# Shaping a minibinder for a STAS/SEC14 domain protein

A lone arginine supplies the only positive side chain in a largely nonpolar patch of helices and loops on the target, a STAS/SEC14 domain-containing protein from Cytophagales. The binder set against this patch has 63 residues in three helices.

Target sequence: MKYSSANIDIDSGYYQGDPSLYFRFKGKFTEETSRLSSRAWHEEMDNNPLKQYVFIWDCEDMTGFEISARKLWYEYMSLHKHQIDRVVVISGSILIRNAARVMLEFFGLHSTVVKSREKFAEIKEMEGV

Starting binder sequence: MSKQDKAIEKLIKAAKKAFKDLKTKDWPELEVSMDDLFSAMDAFFKTATDDQIDKADKYIEKL

Structure prediction before any mutation:
Amino acid sequence: MKYSSANIDIDSGYYQGDPSLYFRFKGKFTEETSRLSSRAWHEEMDNNPLKQYVFIWDCEDMTGFEISARKLWYEYMSLHKHQIDRVVVISGSILIRNAARVMLEFFGLHSTVVKSREKFAEIKEMEGV
Amino acid sequence: MSKQDKAIEKLIKAAKKAFKDLKTKDWPELEVSMDDLFSAMDAFFKTATDDQIDKADKYIEKL
């Protein structure tokens, strides 16, 4: 699947041999963006009910978010929690990485935090070793 | 104390509480402190400059 908008891009692919959804957050993550984009990845996961996905949250270009956007996103994740194997968070912000870890630990999802897209690419390339 | 300084202070206080509640695995308290942290982050990012984000990150790193 592929979804593109002003504030988020979503691309399906593979990470370390596992199906993945790569979320590129751009600018402010609004309630409208959260609701509309969630339909796209929700449908992908509904159409593939036996697939487990790695979520990759690329937050490097994120400048902010609405609290309602985060809560709505979380509600959609709760509905598909059984299809989310783990979450990789990419952010240069210590605050964002730690806040995401708190949320994901509370939600009961395994998480990995990565400081940059460059570091993420290094980790991805190591999968063949 | 400026409005921006109050937003940073509130953010750091909320982060301390959420990180403590996570470390102690106090799930009922964490549910509240997590929401408080994200509310403080929403308020902070509405007006935050890059310099203010770097300042907040330095404080959070010390926790």
């Amino acid at each position: 699947m592929k979804y593109s908008s002003a504030n988020i891009d979503i691309d399906s692919g593979y990470y370390q041999g596992d199906p993945s959804l790569y979320f590129r957050f751009k600018g402010k993550f609004t309630e409208e963006t959260s609701r509309l984009s969630s339909r796209a990845w929700h449908e992908e996961m509904d159409n593939n009910p036996l697939k487990q996905y790695v979520f990759i949250w690329d937050c490097e270009d994120m400048t902010g978010f609405e609290i309602s956007a985060r809560k709505l996103w979380y509600e959609y994740m709760s509905l598909h929690k059984h299809q989310i194997d783990r979450v990789v968070v990419i952010s240069g912000s210590i605050l964002i990485r730690n806040a995401a870890r708190v949320m994901l630990e509370f939600f009961g999802l395994h998480s990995t935090v990565v400081k940059s897209r460059e570091k993420f690419a290094e980790i991805k390339e190591m999968e063949g070793v | 104390m400026s409005k921006q300084d109050k937003a940073i202070e509130k953010l750091i206080k909320a982060a301390k509480k959420a990180f403590k509640d996570l470390k102690t695995k106090d799930w009922p308290e964490l549910e509240v402190s997590m929401d408080d942290l994200f509310s403080a982050m929403d308020a902070f990012f509405k007006t935050a400059t890059d310099d203010q984000i770097d300042k907040a990150d330095k404080y959070i790193e010390k926790l």

Binding has not been measured, and every structure and outcome here comes from a predictive model. Each trial makes one or more replacements in the baseline, the best design so far, and is compared with it. Replacements always refer to the binder, and target residues are identified as such.

1. What happens with F45M, which replaces a helix 2 ring resting on target L95 and I96? It is computed to be unfavorable, and the binder can no longer be placed reliably. In this setting, a flexible methionine may cover those branched side chains less well than phenylalanine.

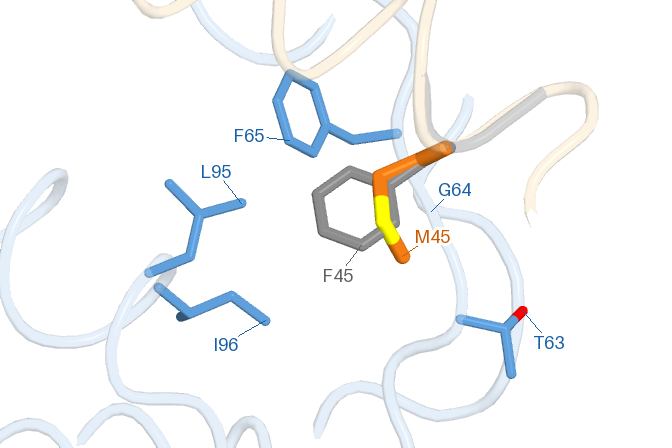
F45M overlaid on the baseline pose near target F65, L95 and I96, with the old side chain gray, the new one orange and target residues blue. Each close-up shows one of several predicted models, with close polar atoms joined by dashes; only those that persist from model to model count as bonds in the text.

2. Binder F38 lies against target F65, R70, A99 and M103, M41 against target F65, L95 and A99, and I60 against target L95. How does F38Y/M41I/I60V fare? The result is a predicted loss, with an uncertain binding position. An added hydroxyl and reshaped aliphatic side chains may fit this surface poorly, but their effects cannot be separated.

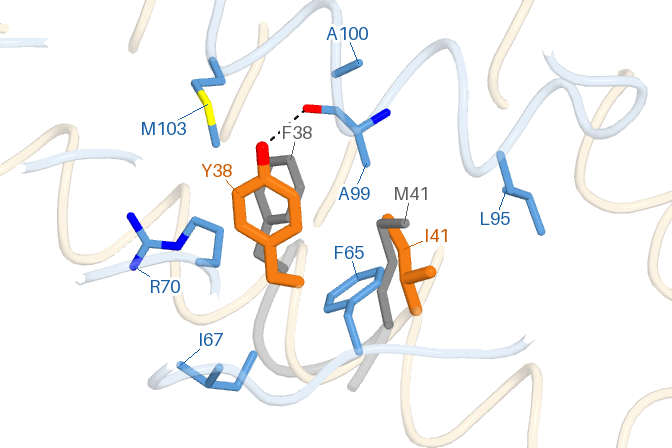
F38Y and M41I beside target F65, R70, L95, A99 and M103.

3. Does K58R matter, at a helix 3 position with no lasting target contact? The computed effect is neutral, so the baseline stays. Arginine finds no steady partner either, and it preserves the positive charge, which probably explains the similar result.

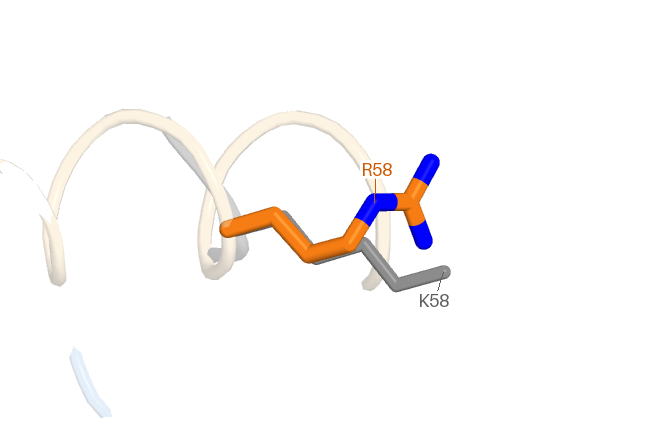
K58R, with no target residue near enough to draw.

4. In helix 2, binder D42 sits against target F65 and I67. What does trimming it with D42A do? This is computed to be unfavorable, and no dependable arrangement emerges. Alanine would seem a reasonable partner for nonpolar neighbors, so the contacts do not explain the result.

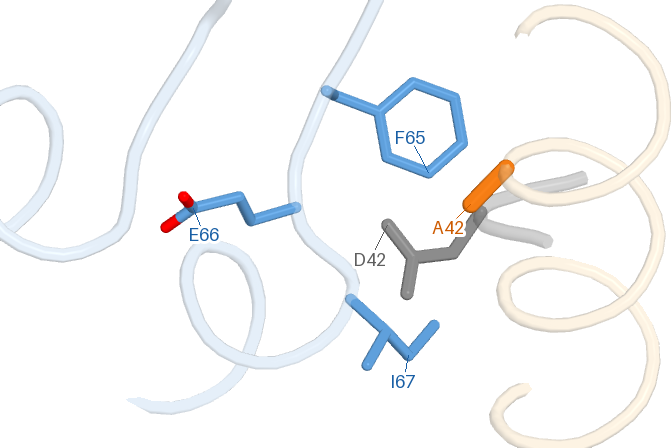
D42A beside target F65, E66 and I67.

5. What follows from A18E, where a small helix 1 side chain just grazes target V102? A large predicted loss follows, and the model cannot settle on a placement. Glutamate may crowd the valine or bring a charge where water has little access.

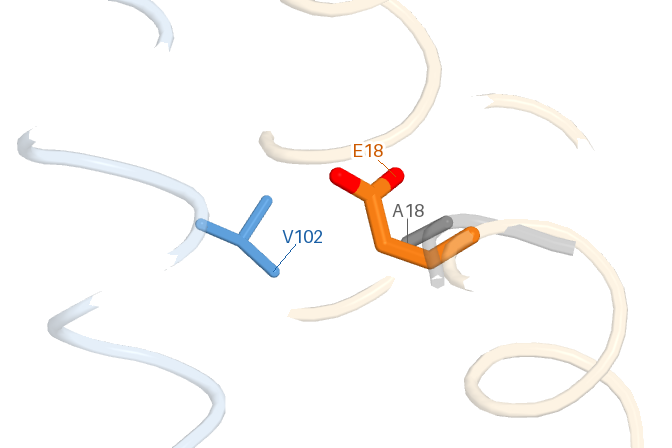
A18E overlaid on the baseline pose near target V102.

6. Binder L37 touches target A99, D42 touches target F65 and I67, and E61 touches target I94. How does L37H/D42G/E61L compare? It is computed to be strongly unfavorable, leaving the complex ill defined. A polar histidine at a nonpolar contact and a helix-loosening glycine are both plausible causes, though neither is tested alone.

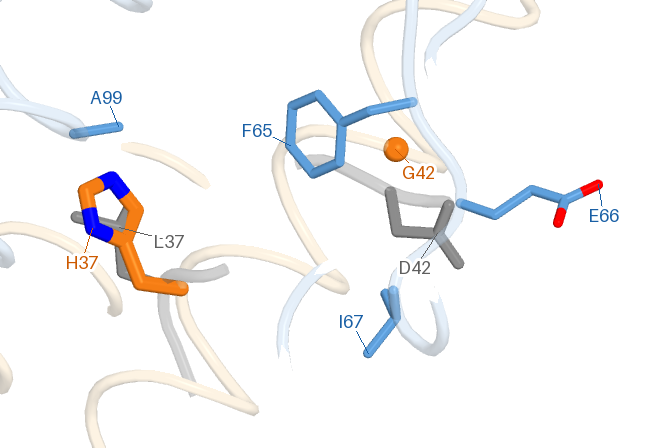
D42G and L37H beside target F65, I67 and A99.

7. Binder L30, in helix 2, leans on target F106. What is the effect of its isomer, in L30I? The swap brings a predicted loss, without a trustworthy pose. Isoleucine is similarly hydrophobic but branches closer to the backbone, so shape or helix preference probably matters here.

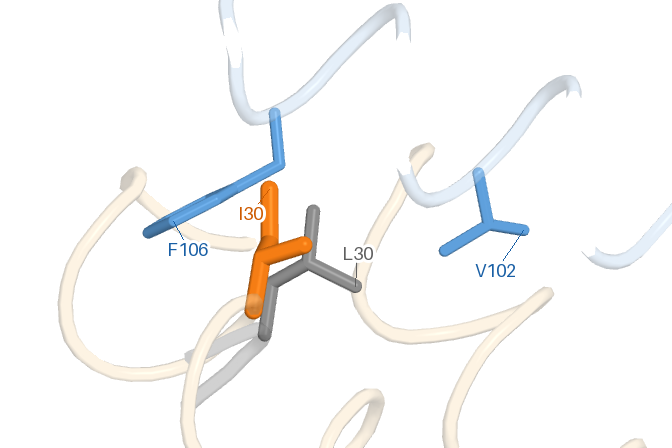
L30I overlaid on the baseline pose near target V102 and F106.

8. Along helix 2, S39 brushes target I67, M41 meets target F65, L95 and A99, and F45 meets target L95 and I96. Where does S39K/M41A/F45L lead? The combination is computed to be unfavorable, and its placement is unclear. Shrinking the methionine and phenylalanine may leave nonpolar surface uncovered, although the new lysine could also contribute.

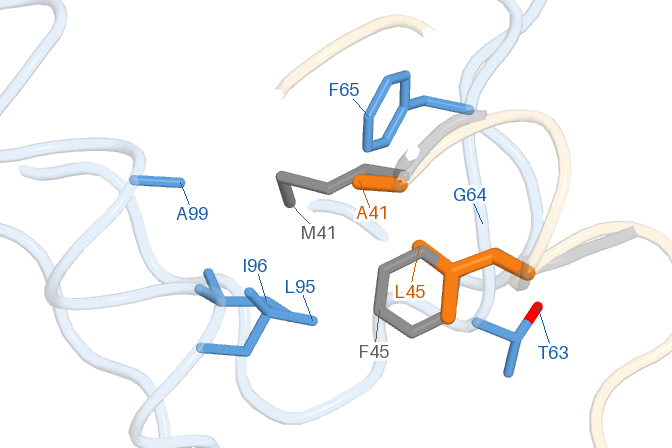
F45L and M41A overlaid on the baseline pose near target F65, L95, I96 and A99.

9. What about F38L/I53V/E61A, given that F38 contacts target F65, R70, A99 and M103, I53 has no steady partner, and E61 contacts target I94? This is a predicted loss, with no reliable geometry to inspect. Removing the broad ring from the middle of the interface is a plausible cause, but it is not isolated.

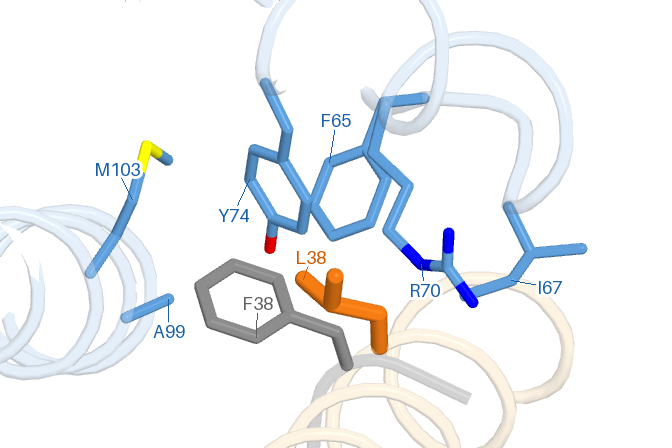
F38L among target F65, R70, Y74, A99 and M103.

10. In helix 1, F19 rests on target N98 and V102, and L22 on target V102 and E105. In helix 3, D57 lies against target S93 and I94, hydrogen bonding to S93 and the backbone of target L95. What does F19L/L22A/D57E do? It is computed to be unfavorable, and the binder's position becomes doubtful. Smaller side chains may thin the helix 1 packing, while the longer glutamate may overshoot the hydrogen bonding partners.

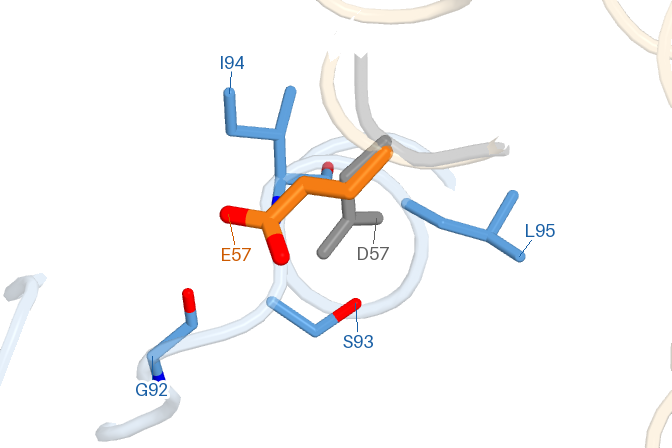
D57E overlaid on the baseline pose near target S93, I94 and L95.

11. Binder E31, in helix 2, lies against target F106. How does E31L fare? It gives a predicted gain and becomes the baseline. Leucine keeps the contact, and a hydrocarbon probably suits the aromatic ring better than a carboxylate does. Elsewhere, binder D42 gains a hydrogen bond to the backbone of target I67, while binder F38 loses touch with target R70.

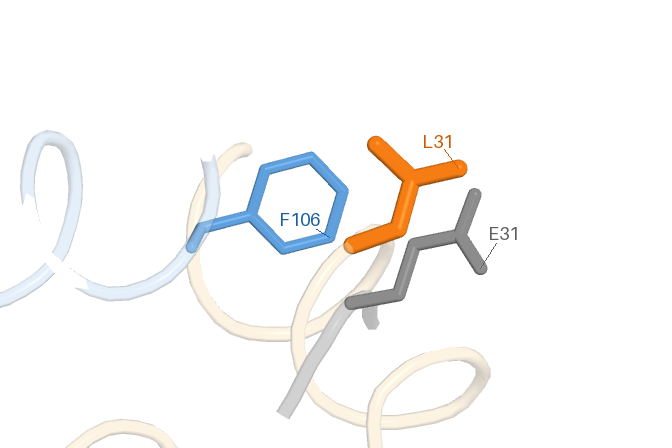
E31L beside target F106.

12. Binder M41 now reaches target F65, L95, I96 and A99. What does M41A do by itself? The replacement is computed to be unfavorable and is dropped. Alanine retains only target F65, suggesting that methionine's length is needed to span the gap between that loop residue and the target helix.

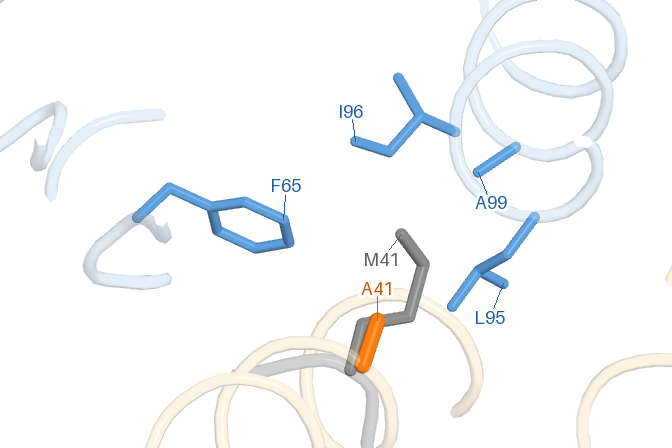
M41A beside target F65, L95, I96 and A99.

13. In this baseline, D42 touches target F65, E66 and I67 and hydrogen bonds to the I67 backbone. What does D42A do here? It produces a large predicted gain and is carried forward. Alanine stays against target F65 and I67, giving up E66 and the hydrogen bond. Removing a charge near nonpolar side chains and the acidic target E66 may help, but only in the right setting: the same replacement is a predicted loss in trial 4. The backgrounds differ only by E31L, which perhaps seats helix 2 differently.

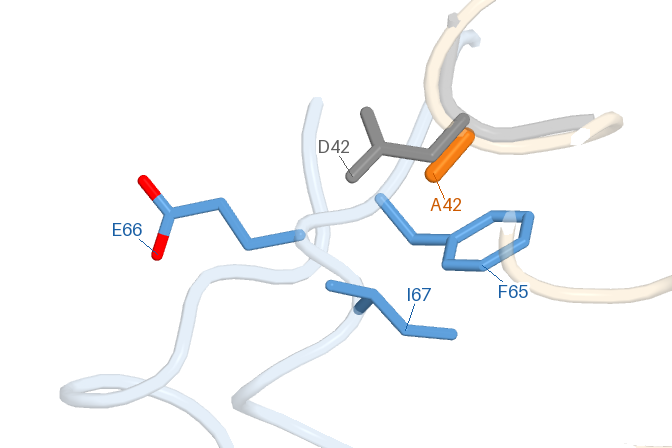
D42A next to target F65, E66 and I67.

14. Binder F45 covers target L95 and I96, D57 hydrogen bonds to target S93 and the backbone of I94 and L95, and I60 meets target I94, L95 and N98. What comes of F45L/D57Q/I60R? The predicted loss is large, and no convincing complex forms. All three replacements alter the surroundings of target L95, so disrupted hydrogen bonds, reduced packing and a bulky new charge may each play a part.

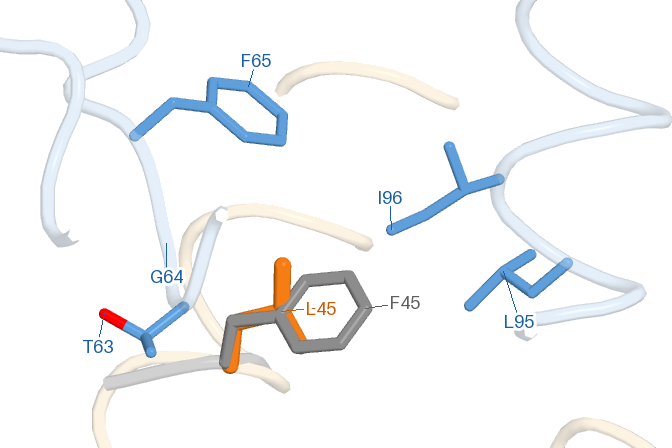
F45L overlaid on the baseline pose near target F65, L95 and I96.

15. How does F45M/Q52D/I53M compare, when F45 rests on target L95 and I96 and neither Q52 nor I53, in helix 3, holds a steady contact? It is computed to be favorable, and all three replacements join the baseline. M45 lies along the target loop at T63, G64 and F65, M53 lightly brushes target S93 and I96, and binder F38 regains target R70. Since F45M alone is a predicted loss in trial 1, its fit may depend on its companions or on the earlier replacements. No single change can take the credit.

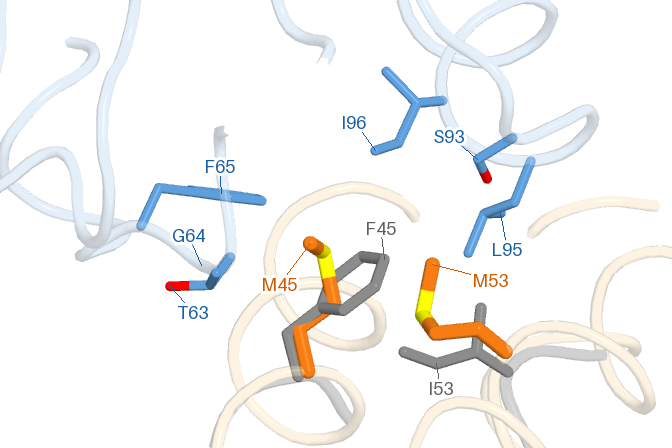
F45M and I53M beside target T63, G64, F65, S93 and I96.

16. Binder D35, in helix 2, forms a salt bridge with target R70. Does lengthening it with D35E make a difference? The prediction is essentially unchanged, and aspartate stays. Glutamate makes the same salt bridge, probably because the flexible arginine accommodates either length.

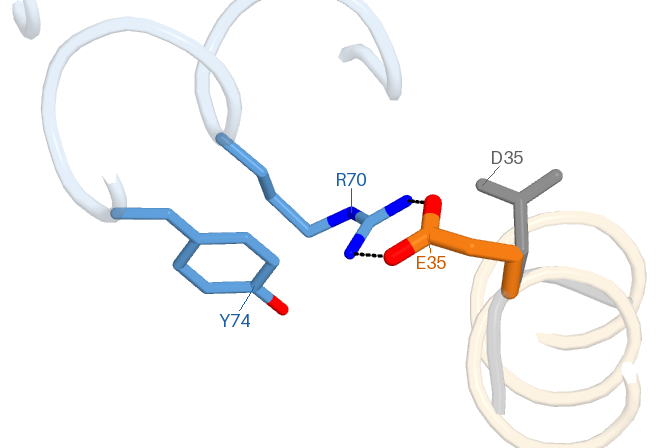
D35E beside target R70 and Y74.

17. What happens with D57Y, replacing the aspartate that sits against target S93 and I94 and hydrogen bonds to S93 and the backbone of I94 and L95? It is computed to be strongly unfavorable. Tyrosine touches only target I94, with none of those hydrogen bonds, while binder F38 loses target R70 and binder I60 loses target L95. The aspartate probably caps the start of the target helix, where backbone NH groups need acceptors, a job poorly suited to a bulky ring.

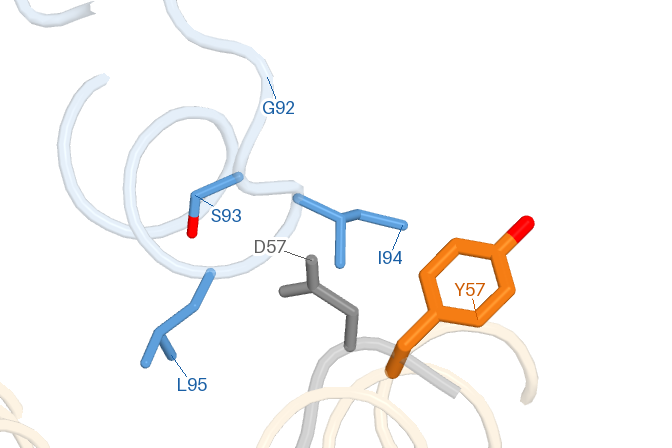
D57Y beside target G92, S93, I94 and L95.

18. Binder A18 skims target V102, L22 meets target V102 and E105, and E61 meets target I94. Where does A18I/L22V/E61F lead? It leads to a large predicted loss, with the binding position unresolved. Crowding at position 18 would agree with trial 5, but the shorter valine or the new ring could also be responsible.

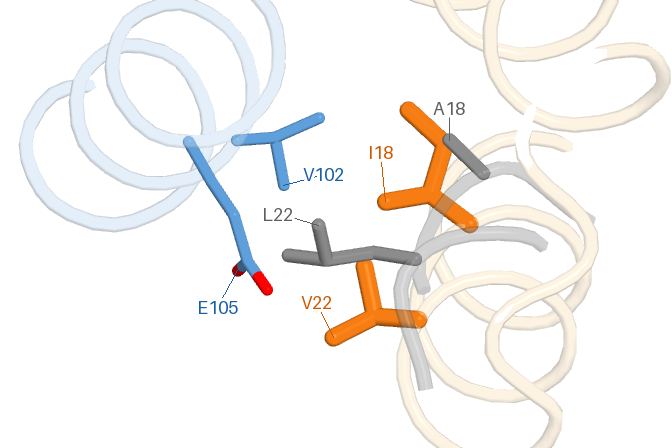
L22V and A18I beside target V102 and E105.

The best design is the baseline from trial 15, carrying E31L/D42A/F45M/Q52D/I53M. It represents a large predicted gain over the start, and its interface is modelled with confidence.

Final binder sequence: MSKQDKAIEKLIKAAKKAFKDLKTKDWPELLVSMDDLFSAMAAFMKTATDDDMDKADKYIEKL

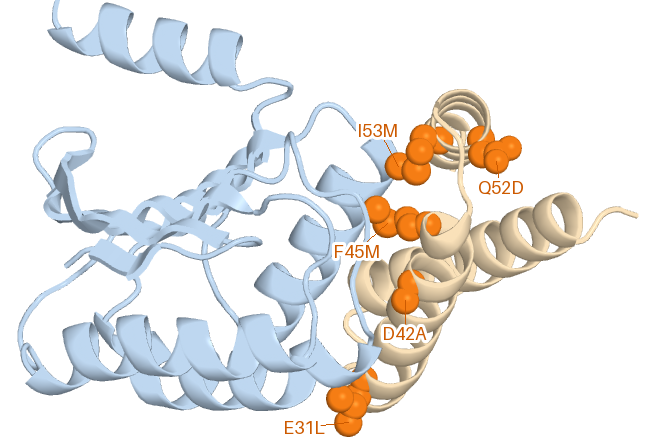
The final complex, with the target pale blue, the binder pale orange and side chains that differ from the start as orange spheres.

For this target, the predictions favor a long nonpolar face on binder helix 2. W27, L30, L31 and M34 gather around target F106, with leucine preferred over isoleucine at 30 and over glutamate at 31. L37, the aromatic F38 and the long M41 cover the surface formed by target F65, L95, A99 and M103. A small, uncharged alanine suits position 42 once L31 is present, and methionine at 45 is favored only as part of the final combination. From the flanking helices, F19 and L22 meet target V102, while L11 and I60 meet target L95.

The favored polar contacts are acidic: aspartate or glutamate at binder position 35 for target R70, and aspartate at 57 for target S93 and the adjoining backbone. The predictions argue against shortening M41 to alanine, placing a bulky ring at 57, or putting a charged and perhaps any larger side chain at 18. They also caution against assuming that a replacement behaves the same way after another part of the interface has changed.